How does a small protein hold on to a largely helical surface where oily and polar side chains lie side by side? Covering the oily groups releases water, but a polar group buried along with them needs a new hydrogen-bonding partner. That is the problem posed by this site on tryptophanase from Mycobacterium sp. JS623.

The target sequence, which may be one domain of the enzyme, is: MGGVNTRSGAHKPTQRPVLPDDTKLAWELADTARNHLSAAETSSVHIAIGLGDQFAAIDLLLTVIAREQVHADADLMATVTAWLDCYRGHDDEPRLRDLLAGVAAGACPARAPDAVRRDDPGLDAATA

The starting design, an 85-residue minibinder, is: DEIEELLREIEEALDRGETDYDRMMDLFLRLASALREQGRSVEAVRDRLRDIYRRFQGSPLYYPVAEYIYYFFYEYFGDGRLLAQ

Predicted structure:
């Protein structure tokens, strides 16, 4: 009963689990933010994730999600919180935790997250 | 090893300042295809690609190199949003 009941499917020791896959977390955040990323931001996120710089990708994604007041579900925010807990003592952790607090508070805000609708990402960047 | 040969060819061309976009893009896309066809993880090349990306950050070749790496991942994952199975 040990391998499938985790929400991330990780096979970690019985100690407190490390975030099982920060690459998966980064992609889930990228999907959440995708209609709010510029072309340059999209490229930077994809390259950072691909190169294993998940912290840089997640930092940028949380910044965009907070800036644009993007809706992020509670399970995703709990995963980000667990991920940040692995970075206690990191210089950027307090700033990112503050960003996260603003995003988490918007789980069901008075305004809809989709009220600021971006154009189709592919069509908006059709040239260049 | 096809992967190592492609990586070395890419690194040597970039070290020489290669500017032929189509040639470089072909090399990166072939690298991605070879990894997929061999069932190998991007981990096999990630450190080398990271070194390339960081090394070219202040270079006149930065923009094409960033594009080569972006499309490498796009080719390997199919959409950049695909999670590996």
């Amino acid at each position: 009963m040990g391998g499938v009941n985790t929400r991330s499917g990780a096979h970690k020791p019985t100690q407190r689990p490390v975030l099982p896959d920060d690459t998966k977390l980064a992609w889930e955040l990228a999907d959440t933010a995708r209609n709010h990323l510029s072309a340059a931001e999209t490229s930077s996120v994809h390259i950072a994730i691909g190169l294993g710089d998940q912290f840089a990708a997640i930092d940028l994604l949380l910044t965009v999600i907070a800036r644009e007041q993007v809706h992020a579900d509670a399970d995703l925010m709990a995963t980000v919180t667990a991920w940040l807990d692995c970075y206690r003592g990191h210089d950027d952790e307090p700033r990112l935790r503050d960003l996260l607090a603003g995003v988490a508070a918007g789980a069901c805000p008075a305004r809809a997250p989709d009220a600021v609708r971006r154009d189709d990402p592919g069509l908006d960047a059709a040239t260049a | 090893d096809e992967i190592e040969e492609l990586l070395r060819e890419i690194e040597e061309a970039l070290d020489r300042g290669e500017t032929d976009y189509d040639r470089m893009m072909d090399l990166f896309l072939r690298l991605a295809s070879a990894l997929r066809e061999q069932g190998r993880s991007v981990e096999a090349v990630r450190d080398r690609l990271r070194d390339i990306y960081r090394r070219f950050q202040g270079s006149p070749l930065y923009y094409p190199v960033a594009e080569y790496i972006y499309y490498f991942f796009y080719e390997y994952f199919g959409d950049g949003r695909l999670l590996a199975q």

Every structure and every change in binding described here is computed, and none is measured. The starting design has no reliable predicted position on the target.

Would you expect lysine in place of Ala66, in the binder's fourth helix, to help it engage the target? Yes, it is predicted to help. The binder now finds a defined position, with Lys66 hydrogen-bonding to the target's Ser44 and resting against Ile47. Lysine probably suits this mixed patch because it has a greasy stem and a polar tip. This variant becomes the best design so far.

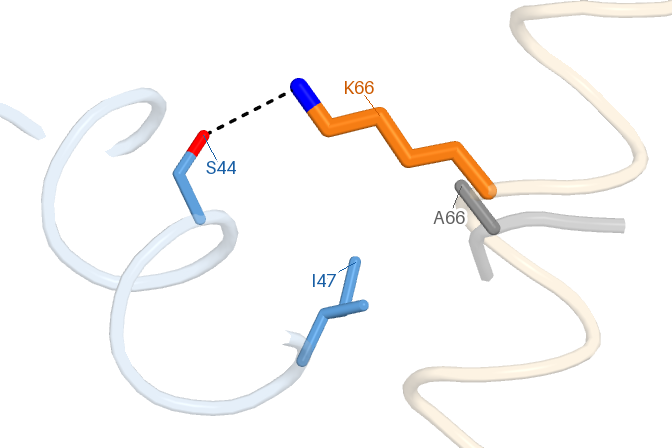
Lysine in place of Ala66 beside Ser44 and Ile47, with the old side chain gray, the new one orange and the target's residues blue. Dashes in these pictures mark polar contacts in a single prediction; the discussion ignores those that don't recur across predictions.

What would you expect serine in place of Tyr70, a turn along that helix, to do to binding? It is predicted to weaken it greatly. Tyr70 lies across the target's Ser43, His46 and Ile47, and with serine the model cannot place the binder reliably. This particular arrangement seems to depend on the surface that the ring covers.

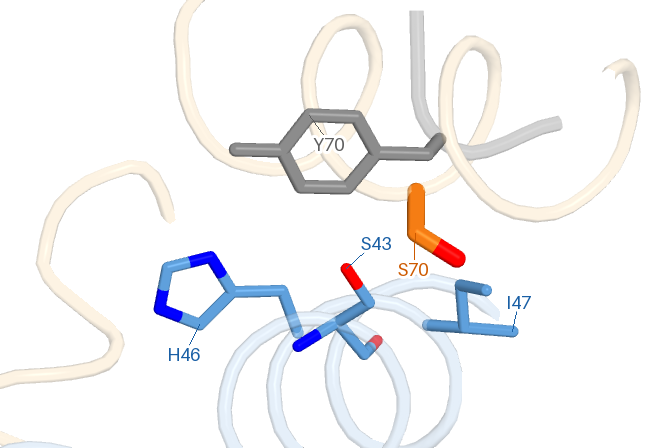
Serine in place of Tyr70, overlaid on the earlier pose near the target's Ser43, His46 and Ile47.

Do methionines in place of Tyr53 and Phe73, with glutamine in place of Leu83, give better affinity than the best design so far? No, predicted affinity is far poorer. Tyr53, in the third helix, covers the target's Ile47 and Leu51; Phe73, in the fourth, covers Gly50 and Leu51; and Leu83, in the tail, grazes Trp27 and Gly50. The variant has no dependable pose. Losing two rings is a plausible cause, but the three effects cannot be separated.

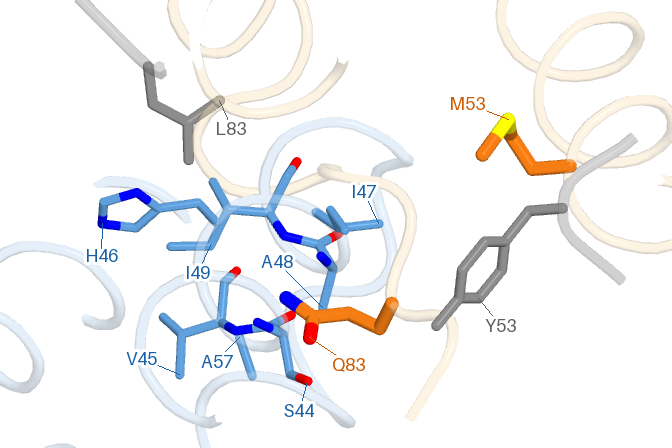
Methionine in place of Tyr53 and glutamine in place of Leu83, overlaid on the earlier pose near target residues Ser44 to Ile49.

Would proline in place of Ala84, near the end of the binder's tail, help engagement? No, the model expects it to hinder. Ala84 has no lasting contact with the target, yet the binder's placement becomes uncertain. Proline restricts the backbone and might redirect the tail, though the contacts offer no explanation.

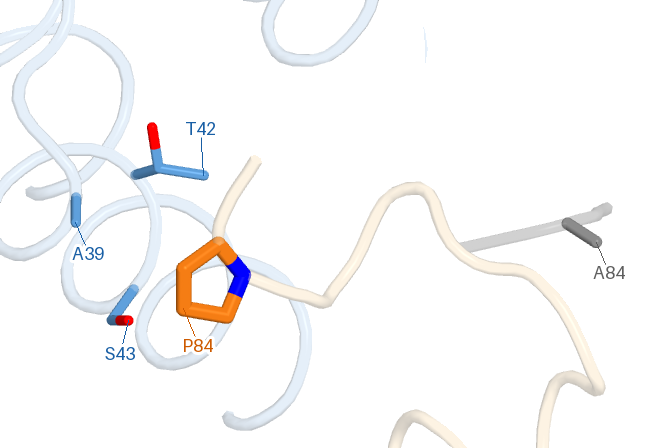
Proline in place of Ala84, overlaid on the earlier pose near the target's Ala39, Thr42 and Ser43.

What might tyrosine in place of Leu82, also in the tail, do to the strength of binding? The prediction is that it weakens it. Leu82 nestles against the target's Trp27 and His46, whereas the tyrosine variant finds no clear position. A longer, flatter side chain may fit poorly where branched leucine sits.

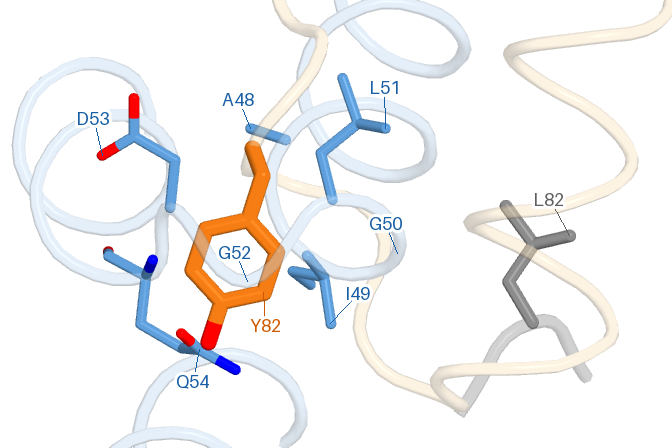
Tyrosine in place of Leu82, overlaid on the earlier pose near target residues Ala48 to Gln54.

Does serine in place of the binder's Phe73 improve affinity? No, computed affinity is much poorer. Phe73 lies over the target's Gly50 and Leu51, and without it no convincing complex forms in the model. Glycine has no side chain, so a ring can approach closely while also touching the neighboring leucine. Small, polar serine presumably cannot fill that space.

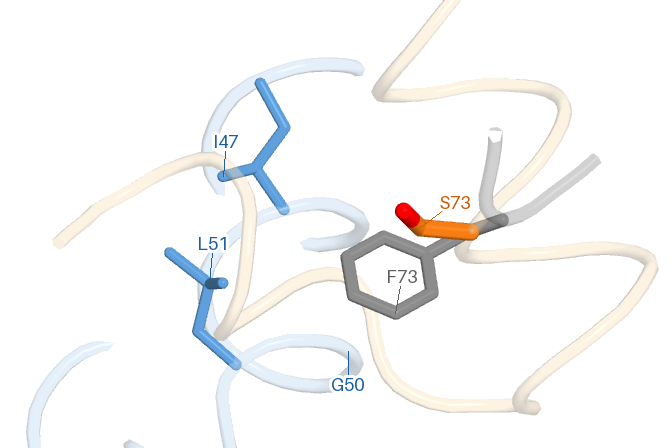
Serine in place of Phe73, overlaid on the earlier pose near the target's Ile47, Gly50 and Leu51.

Would you expect aspartate in place of Leu49, in the binder's third helix, to help? No, it should hinder engagement severely, according to the prediction. Leu49 only brushes the target's Leu51, but the variant loses its defined position. A charge is costly in oily surroundings and aspartate is a poor helix former, so the damage may lie partly in the binder's own fold.

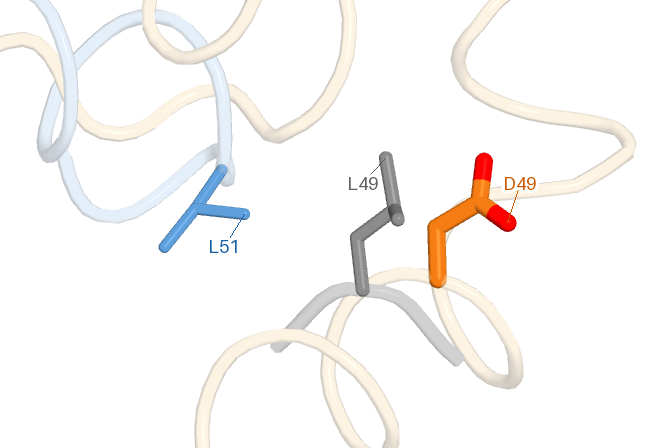
Aspartate in place of Leu49, overlaid on the earlier pose near the target's Leu51.

What would leucine in place of the binder's Lys66 do to binding? It is expected to weaken it sharply, and the pose becomes unreliable. Leucine could in principle touch the target's Ile47, but it cannot reproduce the hydrogen bond to Ser44. Since alanine also gives no clear pose, lysine's reach and polar tip appear to matter.

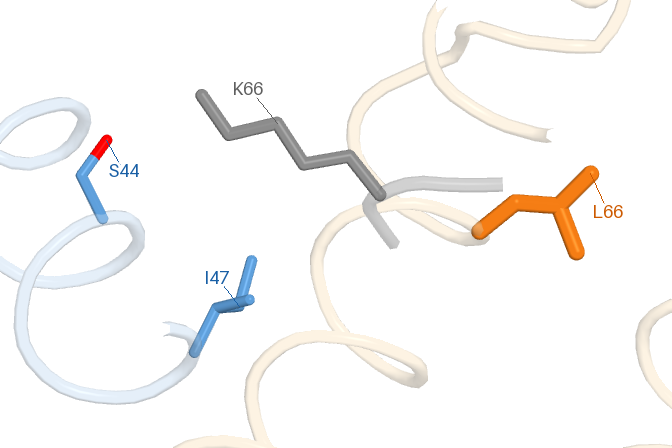
Leucine in place of Lys66, overlaid on the earlier pose near the target's Ser44 and Ile47.

Is affinity better with proline in place of the binder's Glu67, histidine in place of Gly78 and tyrosine in place of Leu83? No, it is modelled as far poorer, with no settled pose. Neither Glu67 nor Gly78 holds a steady contact, and Leu83 only skims the target's Trp27 and Gly50. Proline inside the fourth helix is a natural suspect, but this variant cannot single it out.

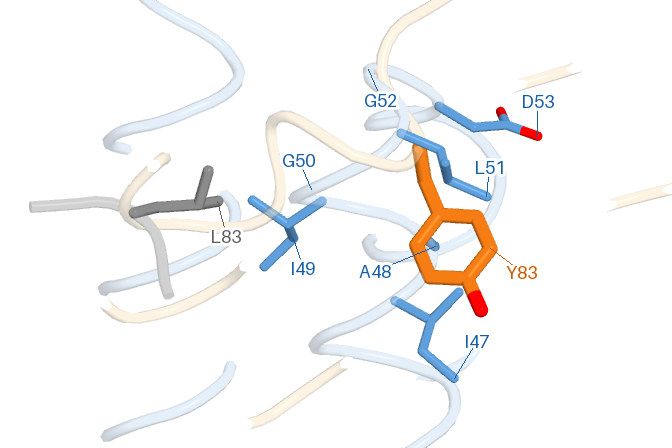
Tyrosine in place of Leu83, overlaid on the earlier pose near target residues Ile47 to Asp53.

Would serine in place of the binder's Tyr70, tyrosine in place of Leu83 and proline in place of Ala84 together help engagement? Yes, they are predicted to help. The binder shifts, and Ser70 still touches the target's Ser43 and Ile47 while now hydrogen-bonding to His46. Tyr83 meets the target's Trp27, and Pro84 has no steady partner. The binder's Phe73, Tyr74 and Phe77 gain contact with the target's Ile47, His46 and Trp27, respectively.

Ser70 and Pro84 each fare worse alone, so the gain belongs to the combination, perhaps because the new pose lets other rings take over from Tyr70. All three mutations are carried forward.

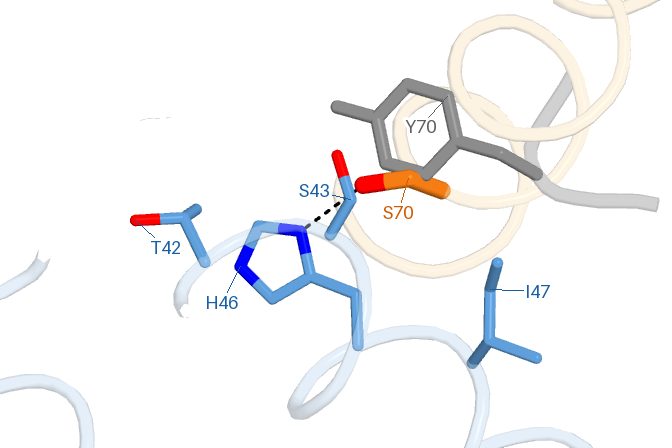
Serine in place of Tyr70 beside the target's Thr42, Ser43, His46 and Ile47.

What would you expect from proline in place of the binder's Glu67 on its own? Much weaker binding is predicted. Glu67 merely grazes the target's Ser43, yet the binder can no longer be placed with confidence. Proline lacks the backbone hydrogen that a helix needs, and probably distorts the stretch carrying Lys66 and Ser70.

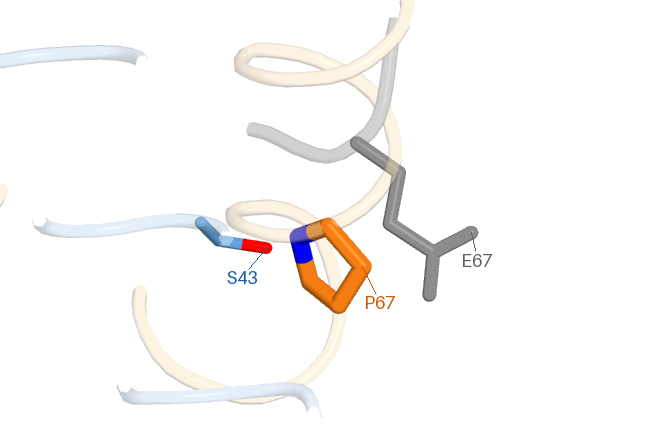
Proline in place of Glu67 near the target's Ser43.

Does histidine in place of Gly78, in the loop just past the binder's fourth helix, give better affinity? Yes, predicted affinity is far better. Glycine makes no lasting contact, whereas His78 lies against the target's Trp27, whose broad face is a likely partner for another ring. The pose shifts again, so that the binder's Phe77 reaches the target's Thr23 and its Tyr83 leaves Trp27. This becomes the best design so far.

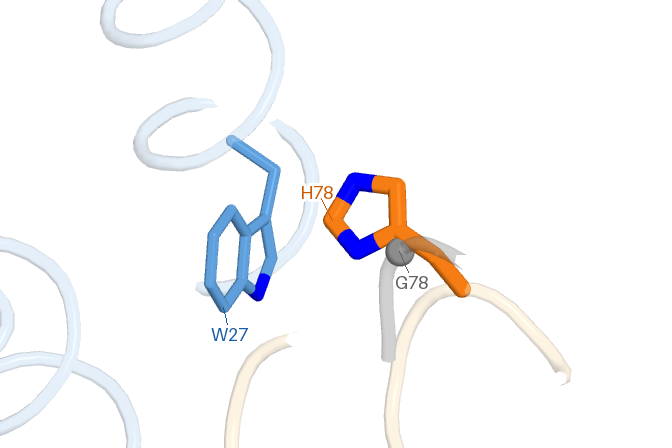
Histidine in place of Gly78 beside the target's Trp27.

Would asparagine in place of Pro84 help the binder engage? No, predicted engagement seems essentially unaffected. Neither side chain keeps a steady contact with the target, which suggests that this tail position has some freedom in the present pose. Pro84 stays.

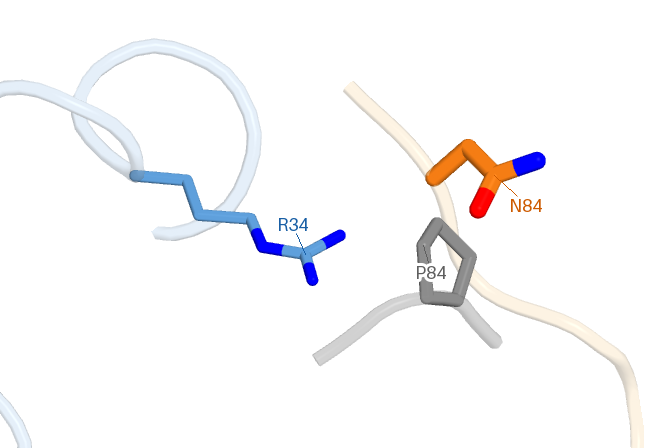
Asparagine in place of Pro84 near the target's Arg34, with the earlier binder overlaid on the new pose.

How would binding respond to histidine in place of the binder's Lys66, tyrosine in place of Phe73 and isoleucine in place of Tyr74? It is computed to weaken greatly, leaving no reliable pose. Lys66 bonds to the target's Ser44 and touches Ser43 and Ile47; Phe73 covers Ile47, Gly50 and Leu51; Tyr74 meets Trp27 and His46. Shorter reach, a hydroxyl on an oily patch or a missing ring could each be responsible.

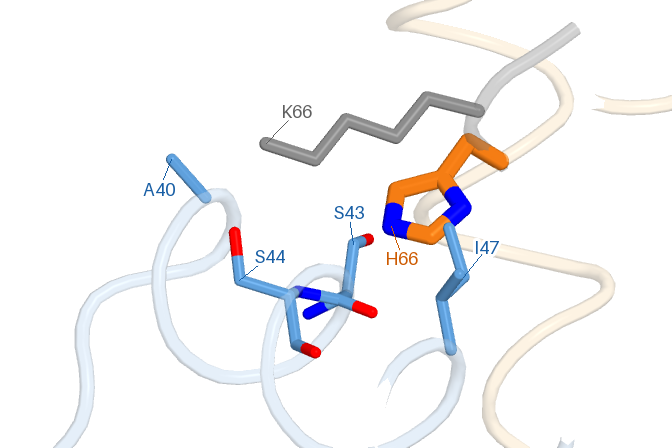
Histidine in place of Lys66, overlaid on the earlier pose near the target's Ala40, Ser43, Ser44 and Ile47.

Does tyrosine in place of the binder's Glu67 raise affinity above that of the best design so far? No, the model gives it poorer affinity. Glutamate's faint touch on the target's Ser43 disappears, and the ring finds no steady partner. So small a change in contact does not really explain the decline.

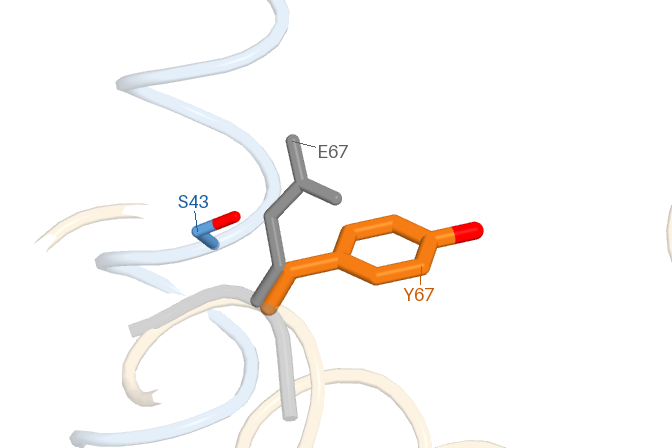
Tyrosine in place of Glu67 near the target's Ser43.

Would you expect histidine in place of the binder's Arg50, aspartate in place of Glu67 and isoleucine in place of Tyr74 to help? No, they are predicted to hinder engagement badly, and the pose is lost. Arg50, in the third helix, leans on the target's Leu51 and hydrogen-bonds to its backbone, which shorter histidine may not reach. Glu67 only brushes the target's Ser43, while Tyr74 covers Trp27 and His46. Both variants containing Ile74 fare badly, but neither isolates it.

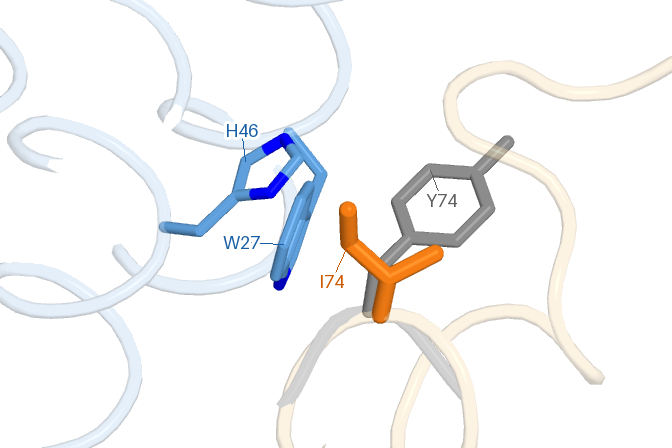
Isoleucine in place of Tyr74, overlaid on the earlier pose near the target's Trp27 and His46.

What might phenylalanine in place of Glu75, in the binder's fourth helix, do to binding? It is predicted to strengthen it. Neither residue holds a contact with the target, but the binder's Tyr83 now settles against the target's Arg34, Thr42 and His46. The effect looks indirect, perhaps because the new ring helps to position the tail. Phe75 is carried forward.

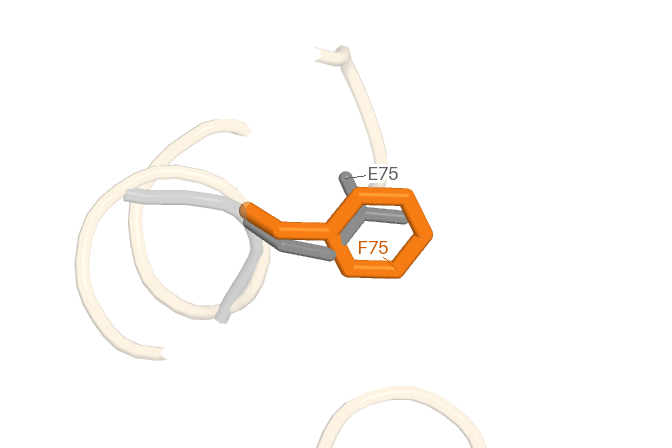
Phenylalanine in place of Glu75, with the earlier binder overlaid on the new pose and no target residue close enough to draw.

Does methionine in place of the binder's Phe77 give better affinity? No, expected affinity is poorer. Phe77 spans the target's Thr23 and Trp27, while methionine keeps Trp27 but trades Thr23 for Gly50. The binder's Ser70 and Phe73 gain contact with the target's Ile47 and His46, respectively, but its Tyr83 loses His46 and its Pro84 loses Arg34. A rigid ring may hold this end of the interface better than a flexible chain.

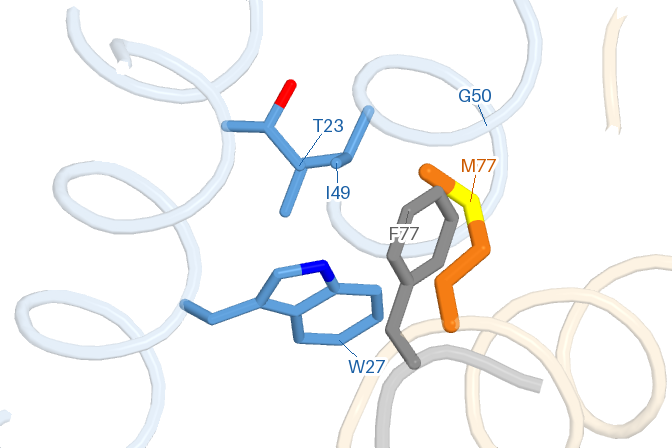
Methionine in place of Phe77 among the target's Thr23, Trp27, Ile49 and Gly50.

The best design overall is therefore the variant that introduces Phe75 and retains Lys66, Ser70, His78, Tyr83 and Pro84. It has a confidently modelled interface and is predicted to bind far better than the starting design.

Its sequence is: DEIEELLREIEEALDRGETDYDRMMDLFLRLASALREQGRSVEAVRDRLRDIYRRFQGSPLYYPVKEYISYFFYFYFHDGRLYPQ

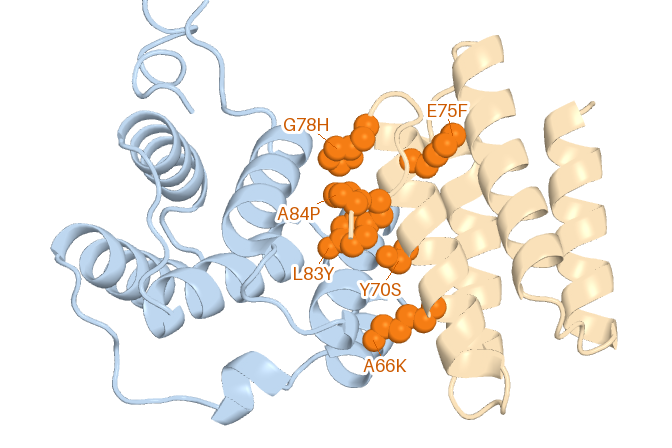
The whole final complex, with the target pale blue, the binder pale orange and the side chains that differ from the start as orange spheres.

So what does this target want? The predictions favor covering its Ile47, Gly50 and Leu51 with a hydrophobic ring, the binder's Phe73, supported by Ile69 and Tyr53 over Ile47. They favor more rings around the target's Trp27, supplied by the binder's Tyr74, Phe77 and His78. For the polar groups, they favor a long hydrogen-bond donor at binder position 66 to reach the target's Ser44 and, in the final pose, a small hydroxyl at 70 for His46. The binder's Tyr83 covers the target's Arg34, Thr42 and His46, apparently helped by Phe75.

The modelled interface also has the binder's Arg46, Arg50 and Arg54 bonding to the target's backbone, at Gly50, at Leu51 and Thr127, and at Ala128, respectively, with its Tyr53 bonding to Asp124. None of those four is tested alone.

The predictions argue against proline or tyrosine at binder position 67, aspartate at 49, leucine at 66, and giving up the rings at 73 or 77. They also advise judging each side chain in context, since serine at 70 is unfavorable alone in one pose and belongs to the favored design in another.